Two helices on a winged patch: how a small binder meets a DUF2250 protein

The target is a DUF2250 domain-containing protein from Thermococci, and the binder is a 79-residue miniprotein designed to sit against it. Every structure here is computed, and so is every effect on binding; none of it has been tested at the bench, so whether any of these designs really binds is unknown.

Target sequence: MAKSPKLMALLKLIDDLGENAYWPQIVNKANNYGLKFIELRPLLEYALKKGYVREEGEIYVINVKIKR

Starting binder sequence: GHSSKREIKKAIIRILNEFLEQMEKMMEELKEEMKLLEEEGGEEEKLRKMERILEIFERQFMKQFQKMMKEADKVLRSN

A model of the two together, with the target as the first chain:
Amino acid sequence: MAKSPKLMALLKLIDDLGENAYWPQIVNKANNYGLKFIELRPLLEYALKKGYVREEGEIYVINVKIKR
Amino acid sequence: GHSSKREIKKAIIRILNEFLEQMEKMMEELKEEMKLLEEEGGEEEKLRKMERILEIFERQFMKQFQKMMKEADKVLRSN
Repeated sequence: MAKSPKLMALLKLIDDLGENAYWPQIVNKANNYGLKFIELRPLLEYALKKGYVREEGEIYVINVKIKR
Repeated sequence: GHSSKREIKKAIIRILNEFLEQMEKMMEELKEEMKLLEEEGGEEEKLRKMERILEIFERQFMKQFQKMMKEADKVLRSN
């Protein structure tokens, strides 16, 4: 099942942020990836539920390989 | 020292998260009101106006948030 373009944008953003992927920074950079603030929380919750992302302390970390 | 700088960063992140949580709550409450209006057969023009208000709030909120991020960065660099 293919991931949506918005989901892929979020995963790319989180991967690009690396150790700086805390929630305020994800929100701060989201527009650069075509993501609106109101879209972020539902997308993140979905990514966490599916295991595409995990929470490590105060940051989020990618669990999947991102095609560049 | 280094321990103090890490504690300052954590406190700033908590403050920023609190601000974002408040914004998320406000926007979700407005969206719930719009959903109830739609289910009760509310006027489309009223629903359209509420949607425009939500867009304006999100835009203004993001401008304020981005200013807060810039100020947070200044504090972290100076400490």

The starting design lays two helices across one face of the target. In helix 1, the binder's Ile13, Leu16 and Asn17 meet the target's Pro24, with Ile13 also touching Tyr22. Further along, Leu20, Met23 and Met27 cover the target's Phe37 and its neighbours, while Glu24 pairs with the target's Arg41 and hydrogen-bonds to Trp23. In helix 2, Phe61, Met62, Phe65 and Met69 add more greasy contact, and the side chain of Glu58 hydrogen-bonds to the target's backbone at Phe37 and Ile38. Each trial below changes the best design so far, and an edit is kept only if the prediction improves.

Trial 1 is Glu58Trp, in the binder's helix 2. Under this edit, the interface with the target is predicted to become much weaker, so the starting design remains the best so far. Glu58 used its side chain to hydrogen-bond to the backbone of the target's Phe37 and Ile38, and it rested against both residues. Trp58 keeps only the contact with Phe37. Its large aromatic ring cannot replace the carboxylate's paired hydrogen bonds, which probably accounts for much of the loss. Contacts from the binder's Ile13 to Pro24 and Met62 to Val27 also disappear.

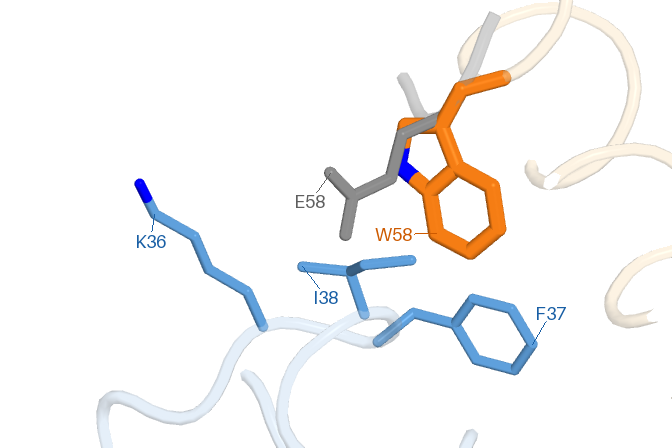
Close-up of Glu58Trp, with the old side chain in gray, the new one in orange and the target's Lys36, Phe37 and Ile38 in blue. Each close-up shows one of several predicted models, with close polar atoms joined by dashes; a bond that most other predictions lack is treated as absent in the text.

Trial 2 is Lys25Arg, in helix 1. Carrying it, the binder is predicted to form an interaction that matches that of the best design so far, which stays unchanged. Neither the lysine nor the arginine makes a lasting contact with the target. The edit also swaps one positive charge for another, so a flat result is no surprise.

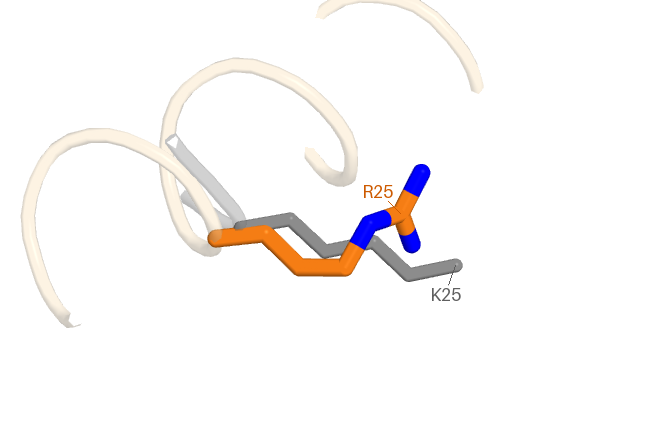
Close-up of Lys25Arg, with no target residue close enough to be drawn.

Trial 3 is Glu24Gln, also in helix 1. The binder is predicted to attach to the target with equal firmness, and the edit is not carried forward. Glu24 had a salt bridge with the target's Arg41, a hydrogen bond to Trp23 and a contact with Phe37; Gln24 keeps only the last. Glutamine is nearly the same size but uncharged, so the model seems to place little weight on the lost polar contacts.

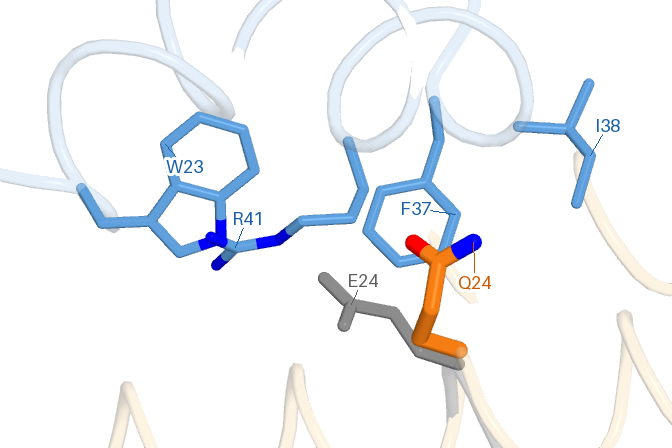
Close-up of Glu24Gln beside the target's Trp23, Phe37, Ile38 and Arg41.

Trial 4 returns to helix 2 with Glu58Leu. For binding to the target, this edit is predicted to be severely harmful, and the best design so far stands. The model no longer settles on a trustworthy arrangement of the two proteins, so there are no new contacts to read. Leucine is greasy and cannot make the hydrogen bonds that Glu58 made to the target's backbone, a likely part of the problem.

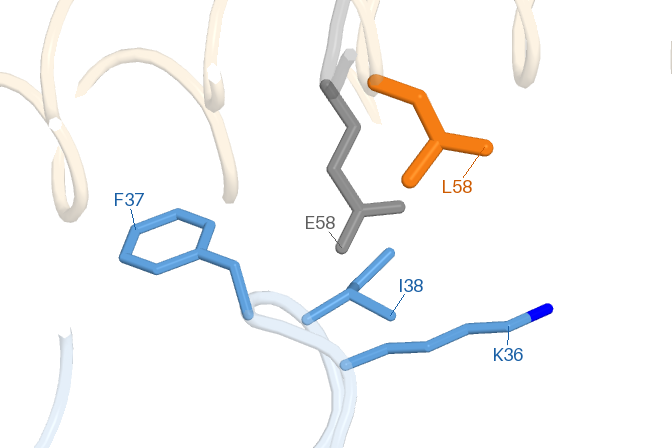
Close-up of Glu58Leu, laid onto the earlier design's pose, with the target's Lys36, Phe37 and Ile38.

Trial 5 is Phe65Met, in helix 2. Introducing it is predicted to lower binding to the target, so Phe65 stays. The phenylalanine touched the target's Pro24, Val27 and Asn28, whereas Met65 reaches only the last two. Losing the flat aromatic ring may cost the contact with Pro24. The binder's Gln66 gains a hydrogen bond to Asn28, but Ile13 loses Pro24 and Glu58 loses its contacts with Ile38.

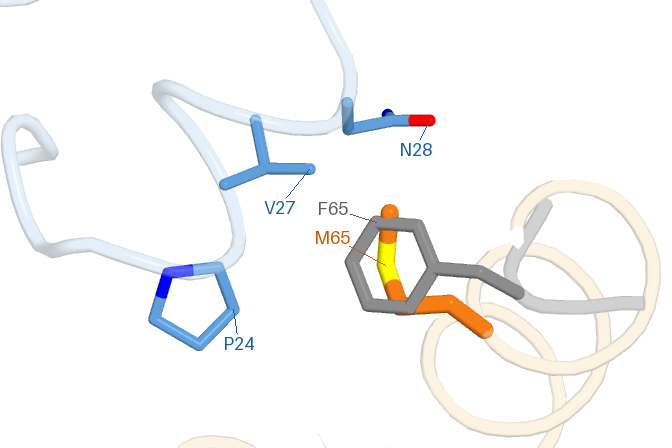
Close-up of Phe65Met with the target's Pro24, Val27 and Asn28.

Trial 6 is Asn17Ile, in helix 1. Its predicted effect on binding is neutral, and the best design so far is unchanged. Asparagine and isoleucine both rest against the target's Pro24. Trading a polar side chain for a greasy one brings no additional target contact, which fits the lack of movement.

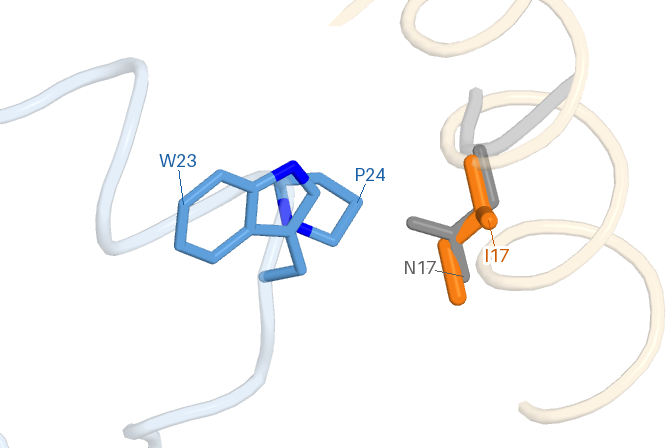
Close-up of Asn17Ile with the target's Trp23 and Pro24.

Trial 7 puts a positive charge at the helix 2 position already tried twice: Glu58Arg. Under this edit, the interface is predicted to become weaker, and Glu58 is retained. Arg58 has no lasting contact with the target, so the hydrogen bonds to the backbone of Phe37 and Ile38 are gone. Reversing the charge close to the target's Lys36 probably doesn't help. New contacts elsewhere, from the binder's Lys10 to the target's own Glu58 and from Leu76 to Tyr22, do not make up for it.

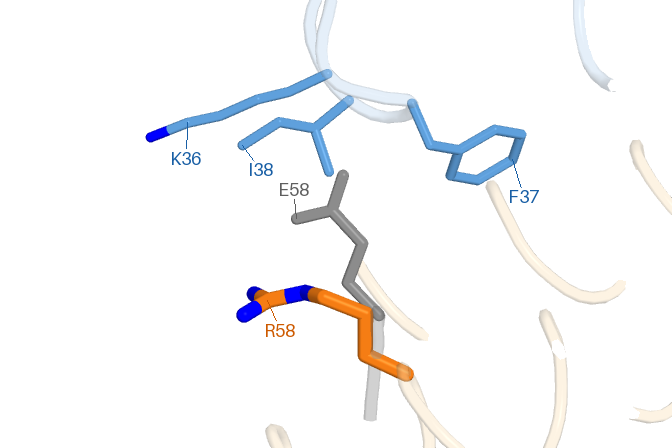
Close-up of Glu58Arg with the target's Lys36, Phe37 and Ile38.

Trial 8 is Leu16Thr, in helix 1. Carrying it, the binder is predicted to form a weaker interaction than the best design so far, which therefore stays. Leu16 and Thr16 both touch the target's Pro24, but threonine is smaller and more polar, so it likely offers less greasy surface there. The binder's Ile13 also loses Pro24, despite a new hydrogen bond from Lys9 to Asn20 and a new contact between Met69 and Tyr22.

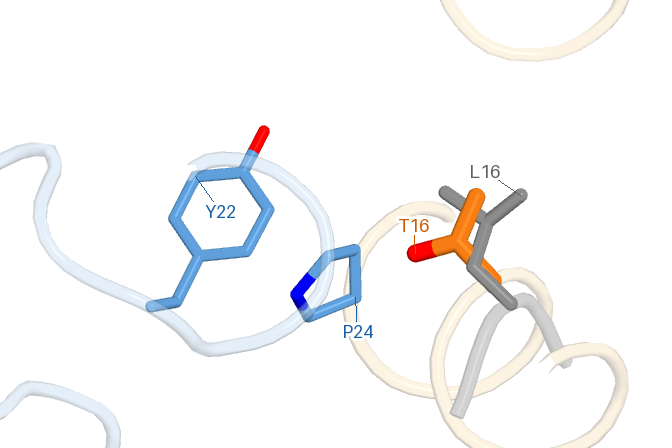
Close-up of Leu16Thr with the target's Tyr22 and Pro24.

Trial 9 tries a different side chain at the same place, Leu16Ile. The binder is predicted to attach to the target less firmly, and Leu16 is kept. Here the greasy character is preserved and so is the contact with Pro24; the listed contacts do not explain the drop. Since isoleucine is as large as leucine but differently branched, the side chain's shape may matter here as well as its greasiness.

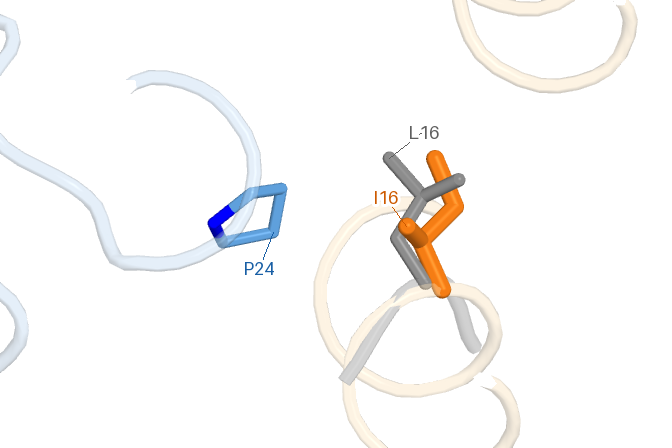
Close-up of Leu16Ile with the target's Pro24.

Trial 10 is Glu24Lys, a second edit at this helix 1 position. For binding to the target, it is predicted to be harmful, and the best design so far is unchanged. Lys24 still touches Phe37 but loses the hydrogen bond to Trp23 and the salt bridge with Arg41. The neutral glutamine lost those too without a penalty, so the likelier trouble is the new positive charge near the target's positive Arg41.

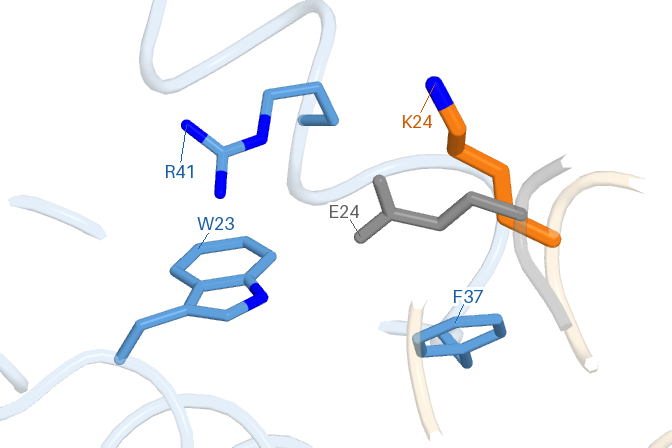
Close-up of Glu24Lys with the target's Trp23, Phe37 and Arg41.

Trial 11 is Glu58Pro, in helix 2. Introducing it is predicted to lower binding to the target by a large margin, so the edit is dropped. Again the model finds no arrangement it can stand behind. Proline cannot supply the side-chain hydrogen bonds of Glu58, and it is also a poor fit inside a helix, so either fault could contribute.

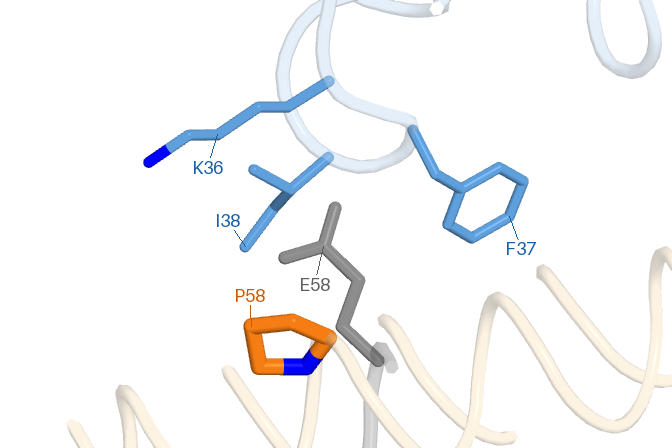
Close-up of Glu58Pro, laid onto the earlier design's pose, with the target's Lys36, Phe37 and Ile38.

Trial 12 is Met62Tyr, in helix 2. Its predicted effect on binding is negative, and Met62 remains. The methionine touched the target's Val27 and Phe37. Tyr62 gains hydrogen bonds to the backbone of Val27 and Asn28 and a contact with Asn31, but it gives up Phe37. The bulkier, more polar side chain seems to trade away greasy contact that the model values more.

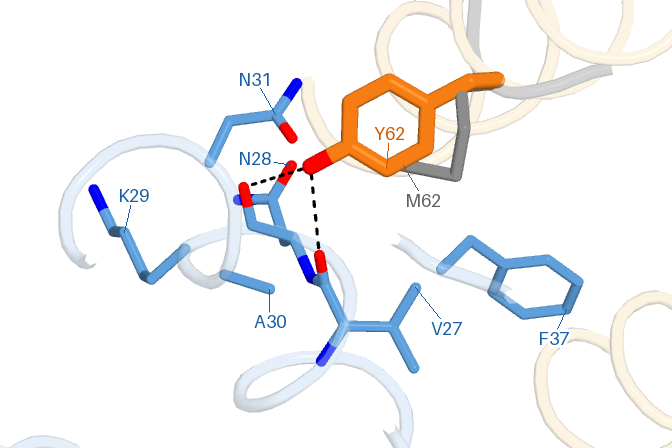
Close-up of Met62Tyr with the target's Val27, Asn28, Lys29, Ala30, Asn31 and Phe37.

Trial 13 is Phe61Val, one position earlier in helix 2. Under this edit, the interface with the target is predicted to become stronger, and the Val61 design becomes the best so far. Both side chains touch the target's Phe37, and the binder's Met69 even loses its contacts with Pro24 and Gln25. The contact list therefore does not show where the gain comes from; perhaps the smaller valine simply fits with less crowding.

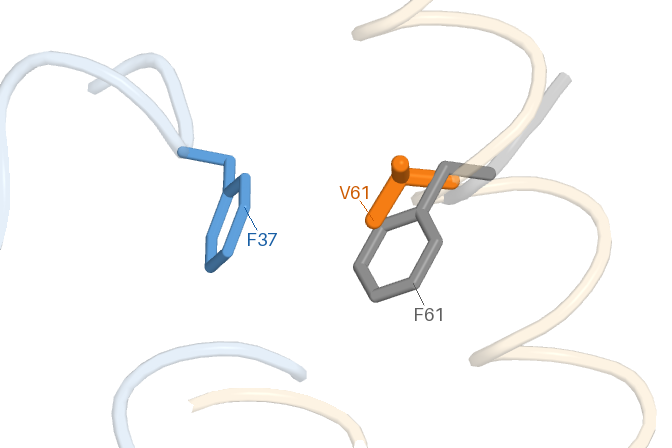
Close-up of Phe61Val with the target's Phe37.

Trial 14, now built on the Val61 design, is Glu58Asp. Carrying it, the binder is predicted to form a far weaker interaction than the best design so far, which stays as it is. Aspartate keeps the negative charge but is shorter, and the model loses confidence in how the partners fit together. The shorter reach may be to blame, though without a dependable pose this is tentative.

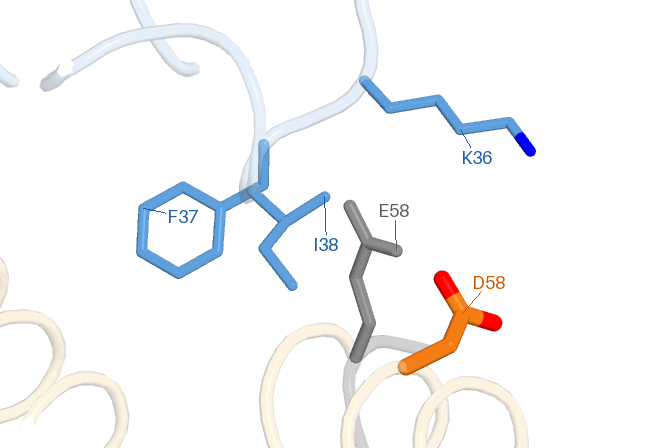
Close-up of Glu58Asp, laid onto the earlier design's pose, with the target's Lys36, Phe37 and Ile38.

Trial 15 is Glu55Met, also in helix 2. The binder is predicted to attach to the target much less firmly, and Glu55 is kept. This glutamate had no lasting contact with the target, and the variant yields no reliable pose. The contacts offer no explanation for so large a loss.

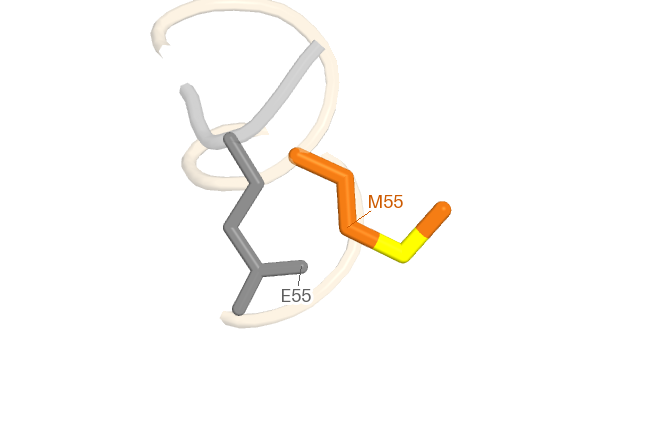
Close-up of Glu55Met, laid onto the earlier design's pose, with no target residue close enough to be drawn.

Trial 16 is Lys9Phe, near the start of helix 1. For binding to the target, this edit is predicted to be beneficial, and it joins Val61 in the best design so far. Lys9 only grazed the target's Tyr22, while Phe9 rests firmly against it. Exchanging a charged side chain for an aromatic one beside a tyrosine plausibly adds useful greasy contact at this edge.

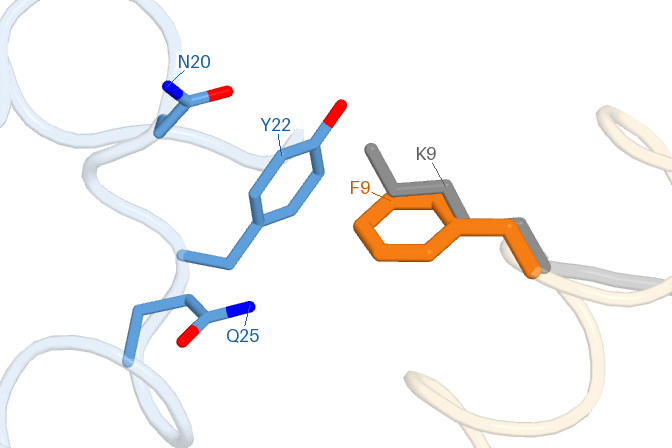
Close-up of Lys9Phe with the target's Asn20, Tyr22 and Gln25.

Trial 17 repeats Glu58Asp, this time with Phe9 in place. Introducing it is now predicted to leave binding to the target intact, and Glu58 is retained. Asp58 hydrogen-bonds to the backbone of Phe37 and Ile38 just as Glu58 does, and touches Lys36 and Phe37. Phe9 is the only difference from the background of the earlier attempt, so it may steady the complex enough to tolerate the shorter acid, but the two conflicting predictions call for caution.

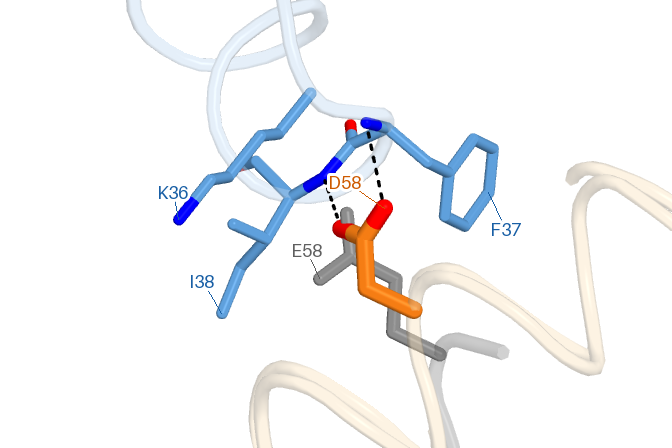
Close-up of Glu58Asp in the Phe9 design, with the target's Lys36, Phe37 and Ile38.

Trial 18 is Leu37Ala, toward the end of helix 1. Its predicted effect on binding is neutral, and the best design so far is unchanged. Neither side chain has a lasting contact with the target, so trimming leucine to the smaller alanine removes nothing from the interface.

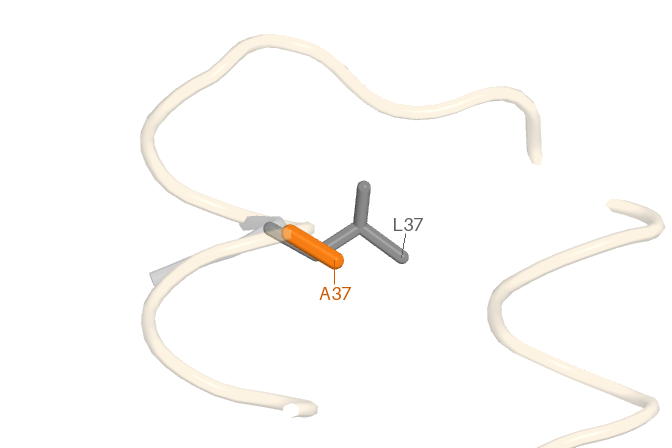
Close-up of Leu37Ala, with no target residue close enough to be drawn.

Trial 19 is Ile13Leu, in helix 1. Under this edit, the interface is predicted to become neither stronger nor weaker, and Ile13 stays. Both side chains touch the target's Tyr22 and Pro24, and Leu13 also reaches the target's Glu58. The two are equally greasy and alike in size, which fits the even result.

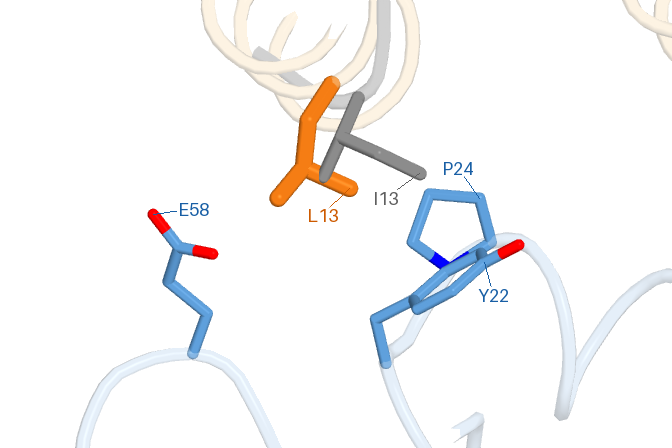
Close-up of Ile13Leu with the target's Tyr22, Pro24 and Glu58.

The best design overall is the one carrying Lys9Phe/Phe61Val, predicted to bind better than the starting design, with a confidently modelled interface.

Final binder sequence: GHSSKREIFKAIIRILNEFLEQMEKMMEELKEEMKLLEEEGGEEEKLRKMERILEIFERQVMKQFQKMMKEADKVLRSN

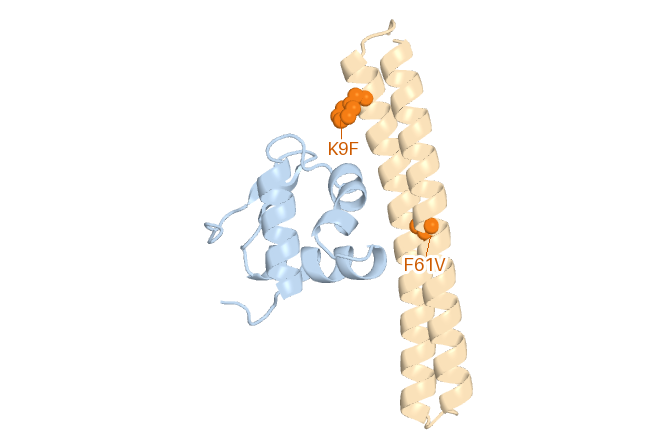
The whole final complex, with the target in pale blue, the binder in pale orange and the side chains that differ from the start as orange spheres.

What does this target want from a binder? The predictions favor a greasy strip along both helices, covering the target's Tyr22, Pro24, Val27, Phe37 and Ile38. At position 9, an aromatic phenylalanine against Tyr22 is favored over lysine. Position 13 accepts isoleucine or leucine, but position 16 favors leucine over both threonine and isoleucine. In helix 2, the predictions favor a compact valine at 61, methionine at 62 and phenylalanine at 65.

Within that strip, position 58 needs an acid that can hydrogen-bond to the target's backbone at Phe37 and Ile38. Glutamate is the safer choice, since aspartate held up in only one of two backgrounds; tryptophan, leucine, proline and arginine all fared worse. At position 24, glutamate and glutamine are predicted to serve equally well, but lysine is best avoided near Arg41. Positions 17, 25 and 37 tolerated the single edit tried at each. Glu55 is a reminder that a residue without target contacts can still matter to the prediction: replacing it with methionine is disfavored, for reasons the contacts leave open.